Mutating a helical minibinder against a RidA family protein

The starting design was a 65-residue minibinder that laid two helices across the strands of its target, a RidA family protein from the Terrabacteria group. Every structure here was predicted, and every verdict on binding was computed from those structures rather than measured.

Target sequence: MPLEDKATRLRIMREIAKYDMDTSLMNCSVINGVVYIDGRVSPMRSAGAPTDLRRVFENLEDTFRGMRDIQDVVIAVAYDTS

Starting design: MEERREELREDLRAVKRAVRNFKRMGLYNERGRELVERMIRNIIERYKEDPELFDEVLREVIAEA

The predicted pose of the binder on its target:
């Protein structure tokens, strides 16, 4: 993984970490500036109100597409309701 | 230089992990396969000037456990 793609991946993971969700079964890869997110995402056990994970990732996708070093974003995750 | 070879190896391993993950979750369906296909097309385009390198590393990664 080129150094630029590693830096982009770290930035992506930091943005995702700002949300209260369980990403332990999620994978993020960056290939030539294109972000690929797959796997499974769940609400955190401590969330009293339901988290709209689909809307969270829609907002994240918009945020990532606005970043300078990201050429495209491809998200194919399964959302759990635990 | 081995730097470009290692970069390709890591990219192809990412594809292999994505396929494995989709299969484990029962999600290697039309959408999961589309994501994997897009990953592969991106890698092929990046390395299209050196198809021998691509073939060598692909065989290496496929043979990994």
């Amino acid at each position: 993984m080129p150094l630029e793609d590693k830096a982009t991946r770290l930035r992506i993971m930091r943005e995702i970490a700002k949300y209260d969700m369980d990403t332990s079964l999620m994978n993020c890869s960056v290939i030539n500036g294109v972000v690929y997110i797959d796997g499974r995402v769940s609400p955190m056990r401590s969330a009293g109100a339901p988290t709209d994970l689909r809307r969270v990732f829609e907002n994240l996708e918009d945020t990532f597409r606005g970043m300078r070093d990201i050429q495209d974003v491809v998200i194919a995750v399964a959302y759990d309701t635990s | 230089m081995e730097e470009r070879r290692e970069e390709l190896r890591e990219d192809l391993r990412a594809v292999k992990r994505a396929v494995r993950n989709f299969k484990r979750m029962g999600l290697y369906n039309e959408r999961g396969r589309e994501l994997v296909e897009r990953m592969i097309r991106n890698i092929i385009e990046r390395y299209k000037e050196d198809p021998e390198l691509f073939d060598e590393v692909l065989r290496e990664v496929i043979a990994e456990a």

Along the binder's first helix, E7 and E10 met the target's N-terminus, D11 rested on target I31, F22 on target D38, and M25 on the target loop at G39 and R40. From the second helix, L35 covered target V74 and A76, while M39 and I43 gathered around target I31. That helix also supplied a salt bridge from R38 to target D72 and a hydrogen bond from N42 to target Y36. This was our first baseline, meaning the best design so far, on which each new design was built.

1. We begin with E7S, which left the binder about as likely to bind, by the model. The glutamate in the first helix had touched target M1 and P2, and the shorter serine reached only P2. The lost contact apparently mattered little, and the baseline stayed as it was.

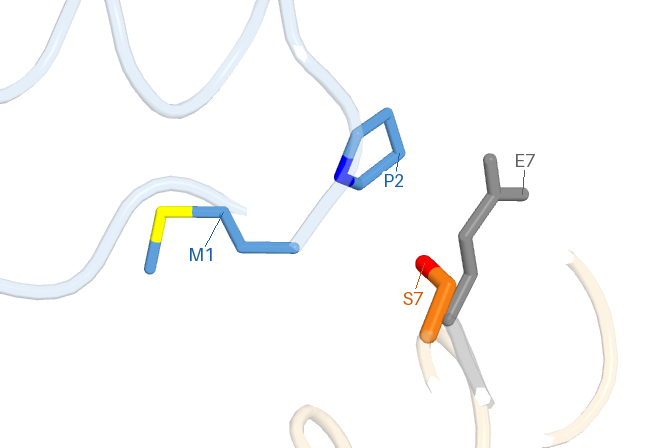
E7S is shown beside target M1 and P2, with the old side chain gray, the new one orange and the target residues blue. In every panel, a dashed line is a polar contact in that particular model; a bond that most other predictions lack is treated as absent in the text.

2. A14S, N21F and L35K together made binding less likely in the model. Binder A14 and N21 had only grazed the target, whereas L35 had sat on target V74 and A76. A charged lysine may have suited that nonpolar patch poorly, but the design could not be placed reliably, and any of the three mutations could have contributed.

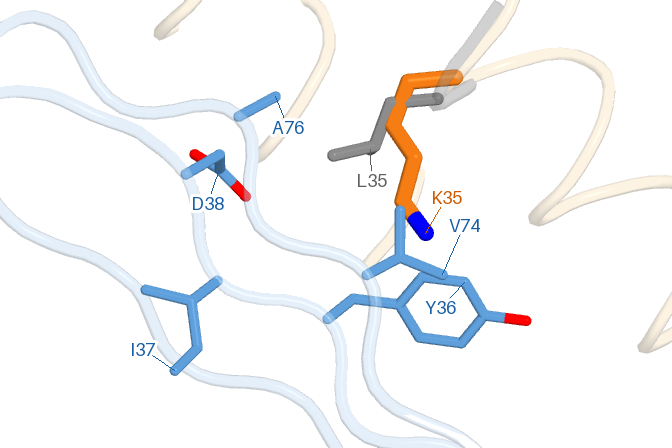
L35K is laid onto the baseline pose, near target Y36, I37, D38, V74 and A76.

3. With D11S, N21Q and R46K, the predicted chance of binding fell. Binder D11 had leaned on target I31, and binder R46 on target N32. These were chemically mild mutations, with lysine even preserving the positive charge, and without a dependable pose the contacts did not explain the loss.

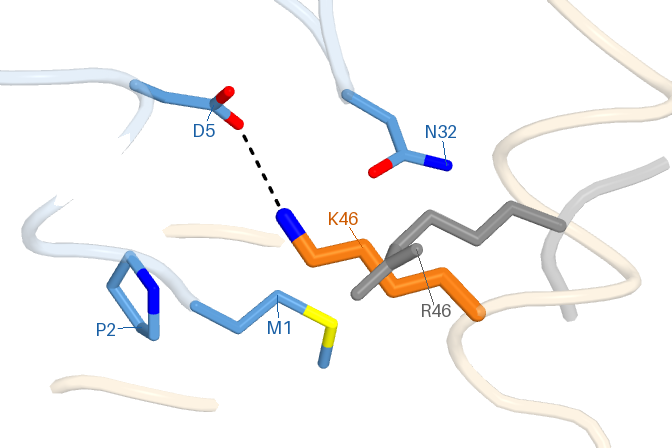
R46K appears with target M1, P2, D5 and N32.

4. The next design combined D11E, A18L, L27F and R38M, and the model judged it less likely to bind. Methionine could not reproduce the salt bridge from binder R38 to target D72, and the other mutations all added bulk. Either lost charge or crowding was plausible, but no trustworthy pose emerged to distinguish them.

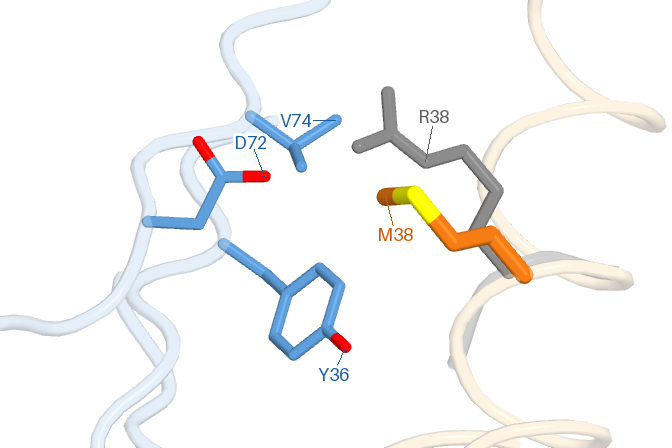
R38M is overlaid on the baseline pose beside target Y36, D72 and V74.

5. N42Y, on its own, lowered the modelled likelihood of binding. This asparagine in the second helix had hydrogen bonded to target Y36. Tyrosine can form hydrogen bonds too, but its hydroxyl sits much farther out, beyond a rigid ring. The placement was uncertain, so we can only infer that the site preferred a compact polar group.

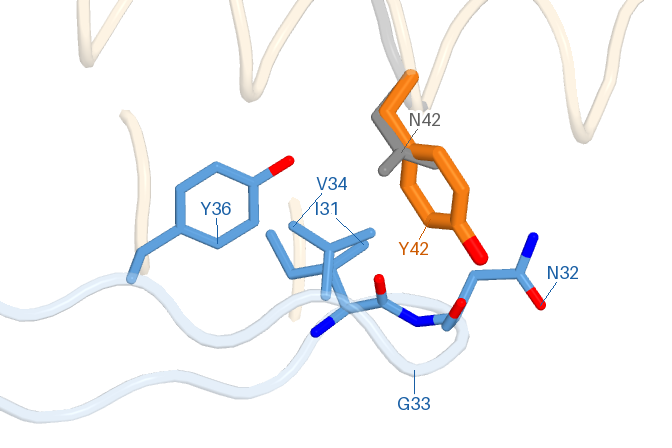
N42Y is laid onto the baseline pose among target I31, N32, G33, V34 and Y36.

6. E7H, A18F and L35N left the predicted prospects of binding essentially unchanged, and were not kept. Asparagine replaced the leucine that had covered target V74 and A76, while phenylalanine replaced an alanine that had skimmed target D38. The added ring might have offset lost packing, though there was no reliable pose to confirm it.

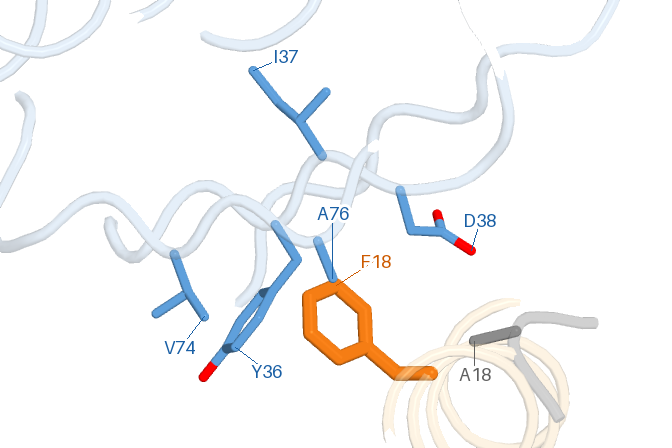
A18F is shown with target Y36, I37, D38, V74 and A76.

7. The single mutation L35S gave a design less likely to bind, by the model. Its pose was unresolved, but a small, polar serine would be expected to cover target V74 and A76 less well than leucine had. This suggested that packing here mattered, and that the asparagine in design 6 had been helped by its greater size or its companion mutations.

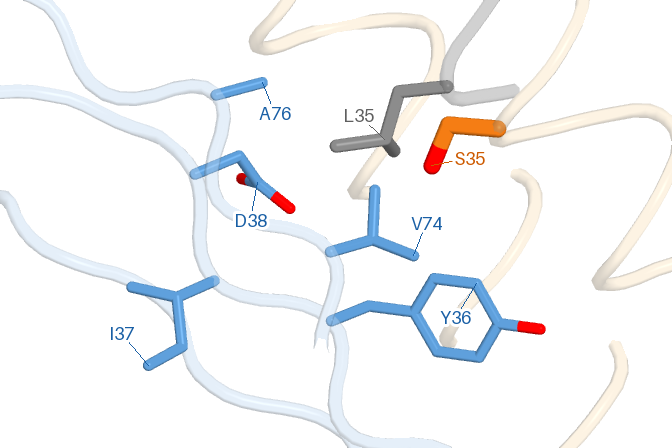
L35S appears beside target Y36, I37, D38, V74 and A76.

8. L27E made binding neither more nor less likely, as far as the model could tell. The leucine in the second helix had just brushed target A78, and the glutamate found no lasting partner. Elsewhere, binder R31 picked up target A76, while binder E10 lost its hydrogen bond to the backbone of target M1. Position 27 looked peripheral, and the starting design remained the baseline.

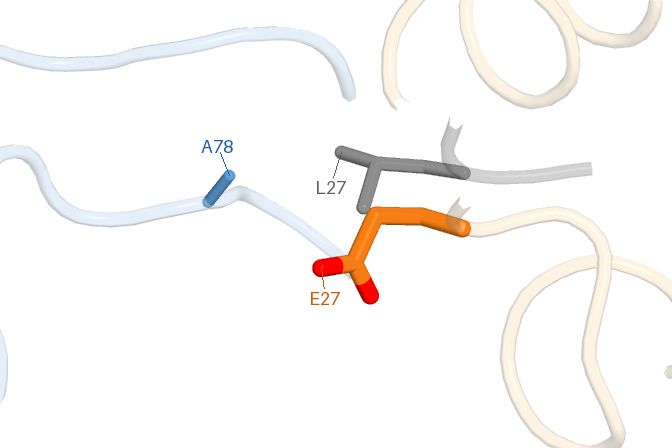
L27E is shown near target A78.

9. M25K made the design more likely to bind, by the model. Methionine had lain against target G39 and R40, whereas lysine hydrogen bonded to the backbone of target A76, a natural role for an amino group on a long, flexible arm. The pose shifted as well. Binder R17 gained packing on target N27 and a salt bridge to target D38, and binder E7 replaced E10 in bonding to the backbone of target M1. The benefit may have come from this whole rearrangement, and M25K entered the baseline.

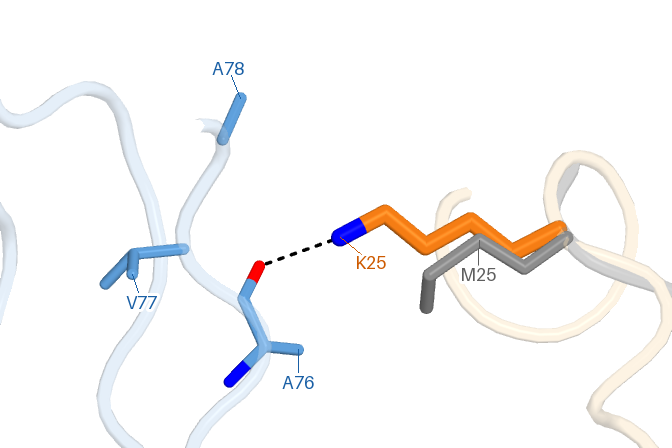
M25K is shown by target A76, V77 and A78, with the old binder laid onto the new pose.

10. After A14V, A18G and K25E, predicted binding became far less likely. Glutamate could not donate the hydrogen bond that lysine had offered the backbone of target A76. Glycine removed the methyl group that had rested on target Y36 in the shifted baseline, and it also tends to loosen helices. Both were reasonable suspects, but no mutation was isolated and no clear pose emerged.

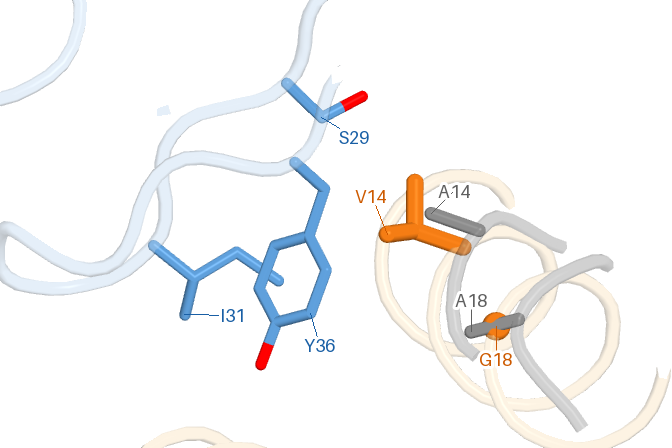
A14V and A18G appear with target S29, I31 and Y36.

11. The model rated the combination of N21E, F22M and R38E less likely to bind. In the baseline, binder N21 had hydrogen bonded to target Y36 and D38, binder F22 had covered target Y36 and V74, and binder R38 had paired with target D72. Each new glutamate would therefore have faced an aspartate. Repulsion was a plausible cause, as was losing the aromatic ring, though the new placement was uncertain.

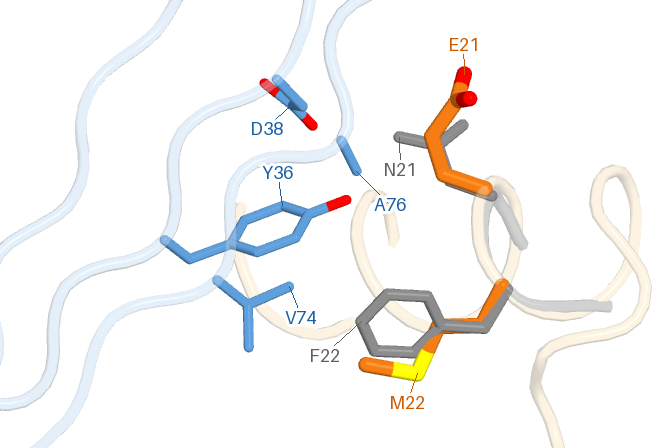
F22M and N21E are overlaid on the baseline pose near target Y36, D38, V74 and A76.

12. R4Y, K25M, L35F and R46T together raised the modelled likelihood of binding. Where binder L35 had touched target Y36 and V74, phenylalanine spread across those two and also I37, D38 and A76. The restored M25 returned to target G39 and R40, and binder Y4 grazed target P2. Binder T46 stayed against target N32 but gave up arginine's salt bridge to target D5. As the pose shifted, binder N42 regained its hydrogen bond to target Y36, and binder R17 lost its salt bridge. A broad ring lying across the strands was an appealing explanation, but the credit belonged to the set, and all four mutations were carried forward.

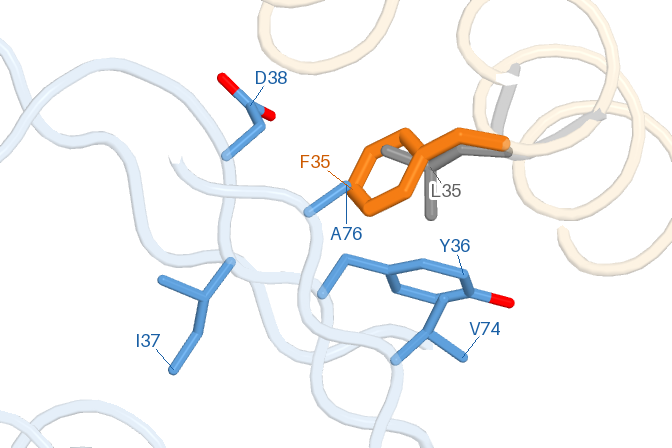
L35F is shown with target Y36, I37, D38, V74 and A76, with the old binder laid onto the new pose.

13. M1S, E7S and N42D yielded a design more likely to bind, according to the model. Binder D42 kept the hydrogen bond to target Y36 and traded one to the backbone of target I31 for one to target N32. Binder T46 gained a bond to the backbone of that same N32. Meanwhile, E7S removed a negative charge close to target D5, which may have helped here even though it had made no difference in design 1. Binder position 1 had no stable contact before or after. The effects could not be separated, and all three mutations joined the baseline.

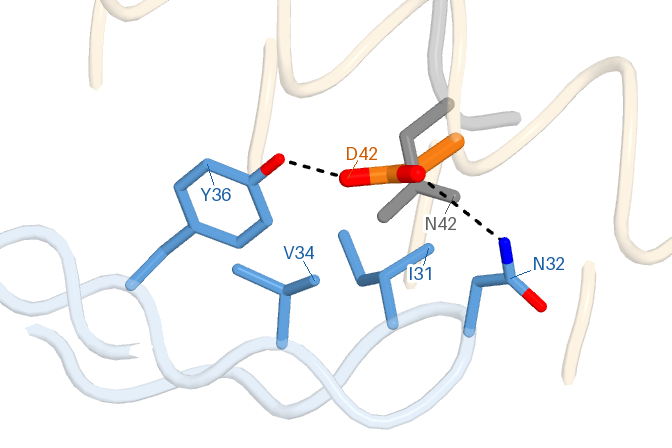
N42D appears among target I31, N32, V34 and Y36.

14. With A18Y, F35L, R38G and T46I, the model found binding less likely. The binder adopted a different pose, with Y18 on target M13 and A17, L35 on target M13, and I46 on target L3, K6 and A7. Losing both the F35 ring and the salt bridge from R38 may have released it from the strands, and the new contacts apparently did not compensate.

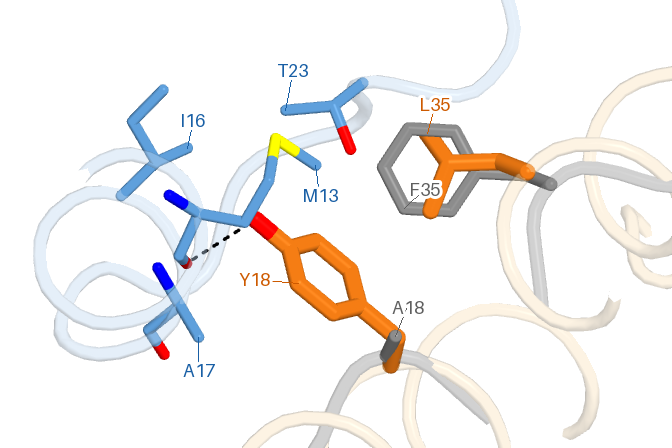
F35L and A18Y are shown by target M13, I16, A17 and T23, with the old binder laid onto the new pose.

15. R17F, F35I and I43G sharply reduced the predicted chance of binding. Binder R17 had hydrogen bonded to target N27, F35 had spanned the patch around target Y36 and V74, and I43 had rested on target I31. No convincing pose remained, perhaps because three separate footholds had been disturbed at once.

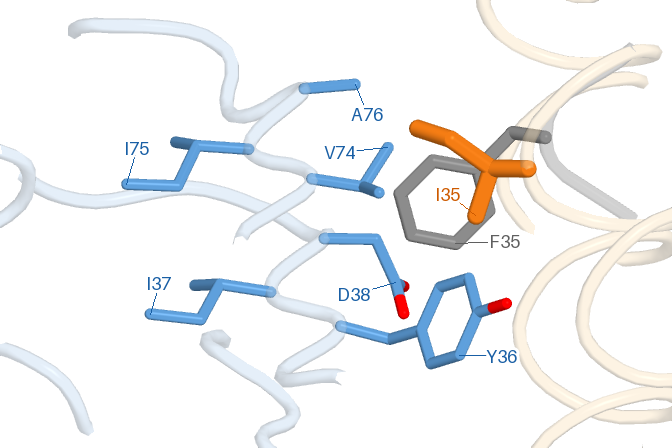
F35I is laid onto the baseline pose beside target Y36, I37, D38, V74, I75 and A76.

16. A design carrying R31W, F35V, D42W and I43M was much less likely to bind, by the model. Tryptophan put a large ring where binder D42 had bonded to target N32 and Y36, recalling the tyrosine in design 5. Valine offered the target's strands far less surface than F35 had. Both could have hurt, but with four mutations and no secure pose, that remained an inference.

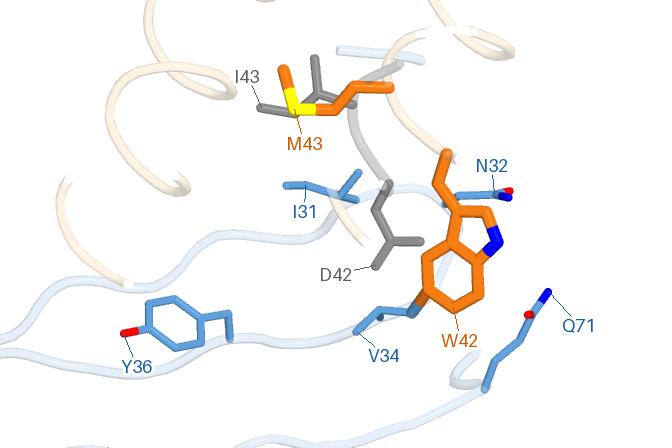
D42W and I43M appear with target I31, N32, V34, Y36 and Q71.

The best overall was design 13: SEEYRESLREDLRAVKRAVRNFKRMGLYNERGREFVERMIRDIIETYKEDPELFDEVLREVIAEA

By the model, it was far more likely to bind than the starting design. It carried M1S, R4Y, E7S, L35F, N42D and R46T, with position 25 back at methionine.

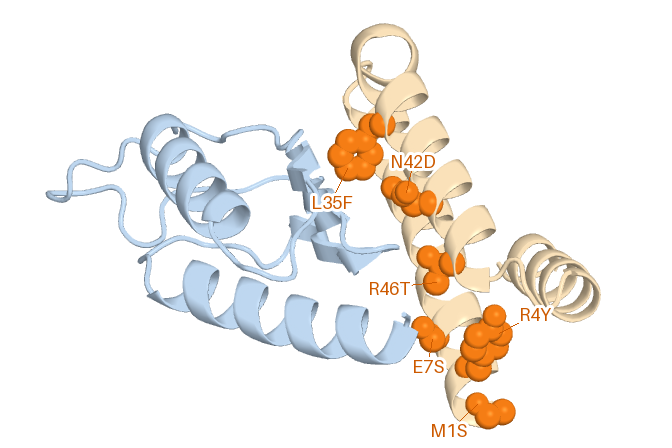
The whole final complex is shown with the target pale blue, the binder pale orange and the side chains that differ from the start as orange spheres.

So what did this target want from a binder? The predictions favored an interface carried mainly by the second helix. That meant a broad aromatic side chain at binder position 35, over target Y36, V74 and A76, and an arginine at 38 to pair with target D72. It also meant a short hydrogen-bonding residue at 42, by target N32 and Y36, and nonpolar side chains at 39 and 43, against target Y36 and I31. The first helix gave support through polar R17 and N21, which bonded to target N27 and D38 respectively, and through the ring of F22 on target D38 and A76.

The predictions most directly disfavored serine at binder position 35 and a bulky tyrosine at 42. More tentatively, since these mutations came in groups, they argued against acidic residues facing target D38 or D72, glutamate at binder position 25, smaller aliphatic replacements for F35, and glycine in the helices where they met the target.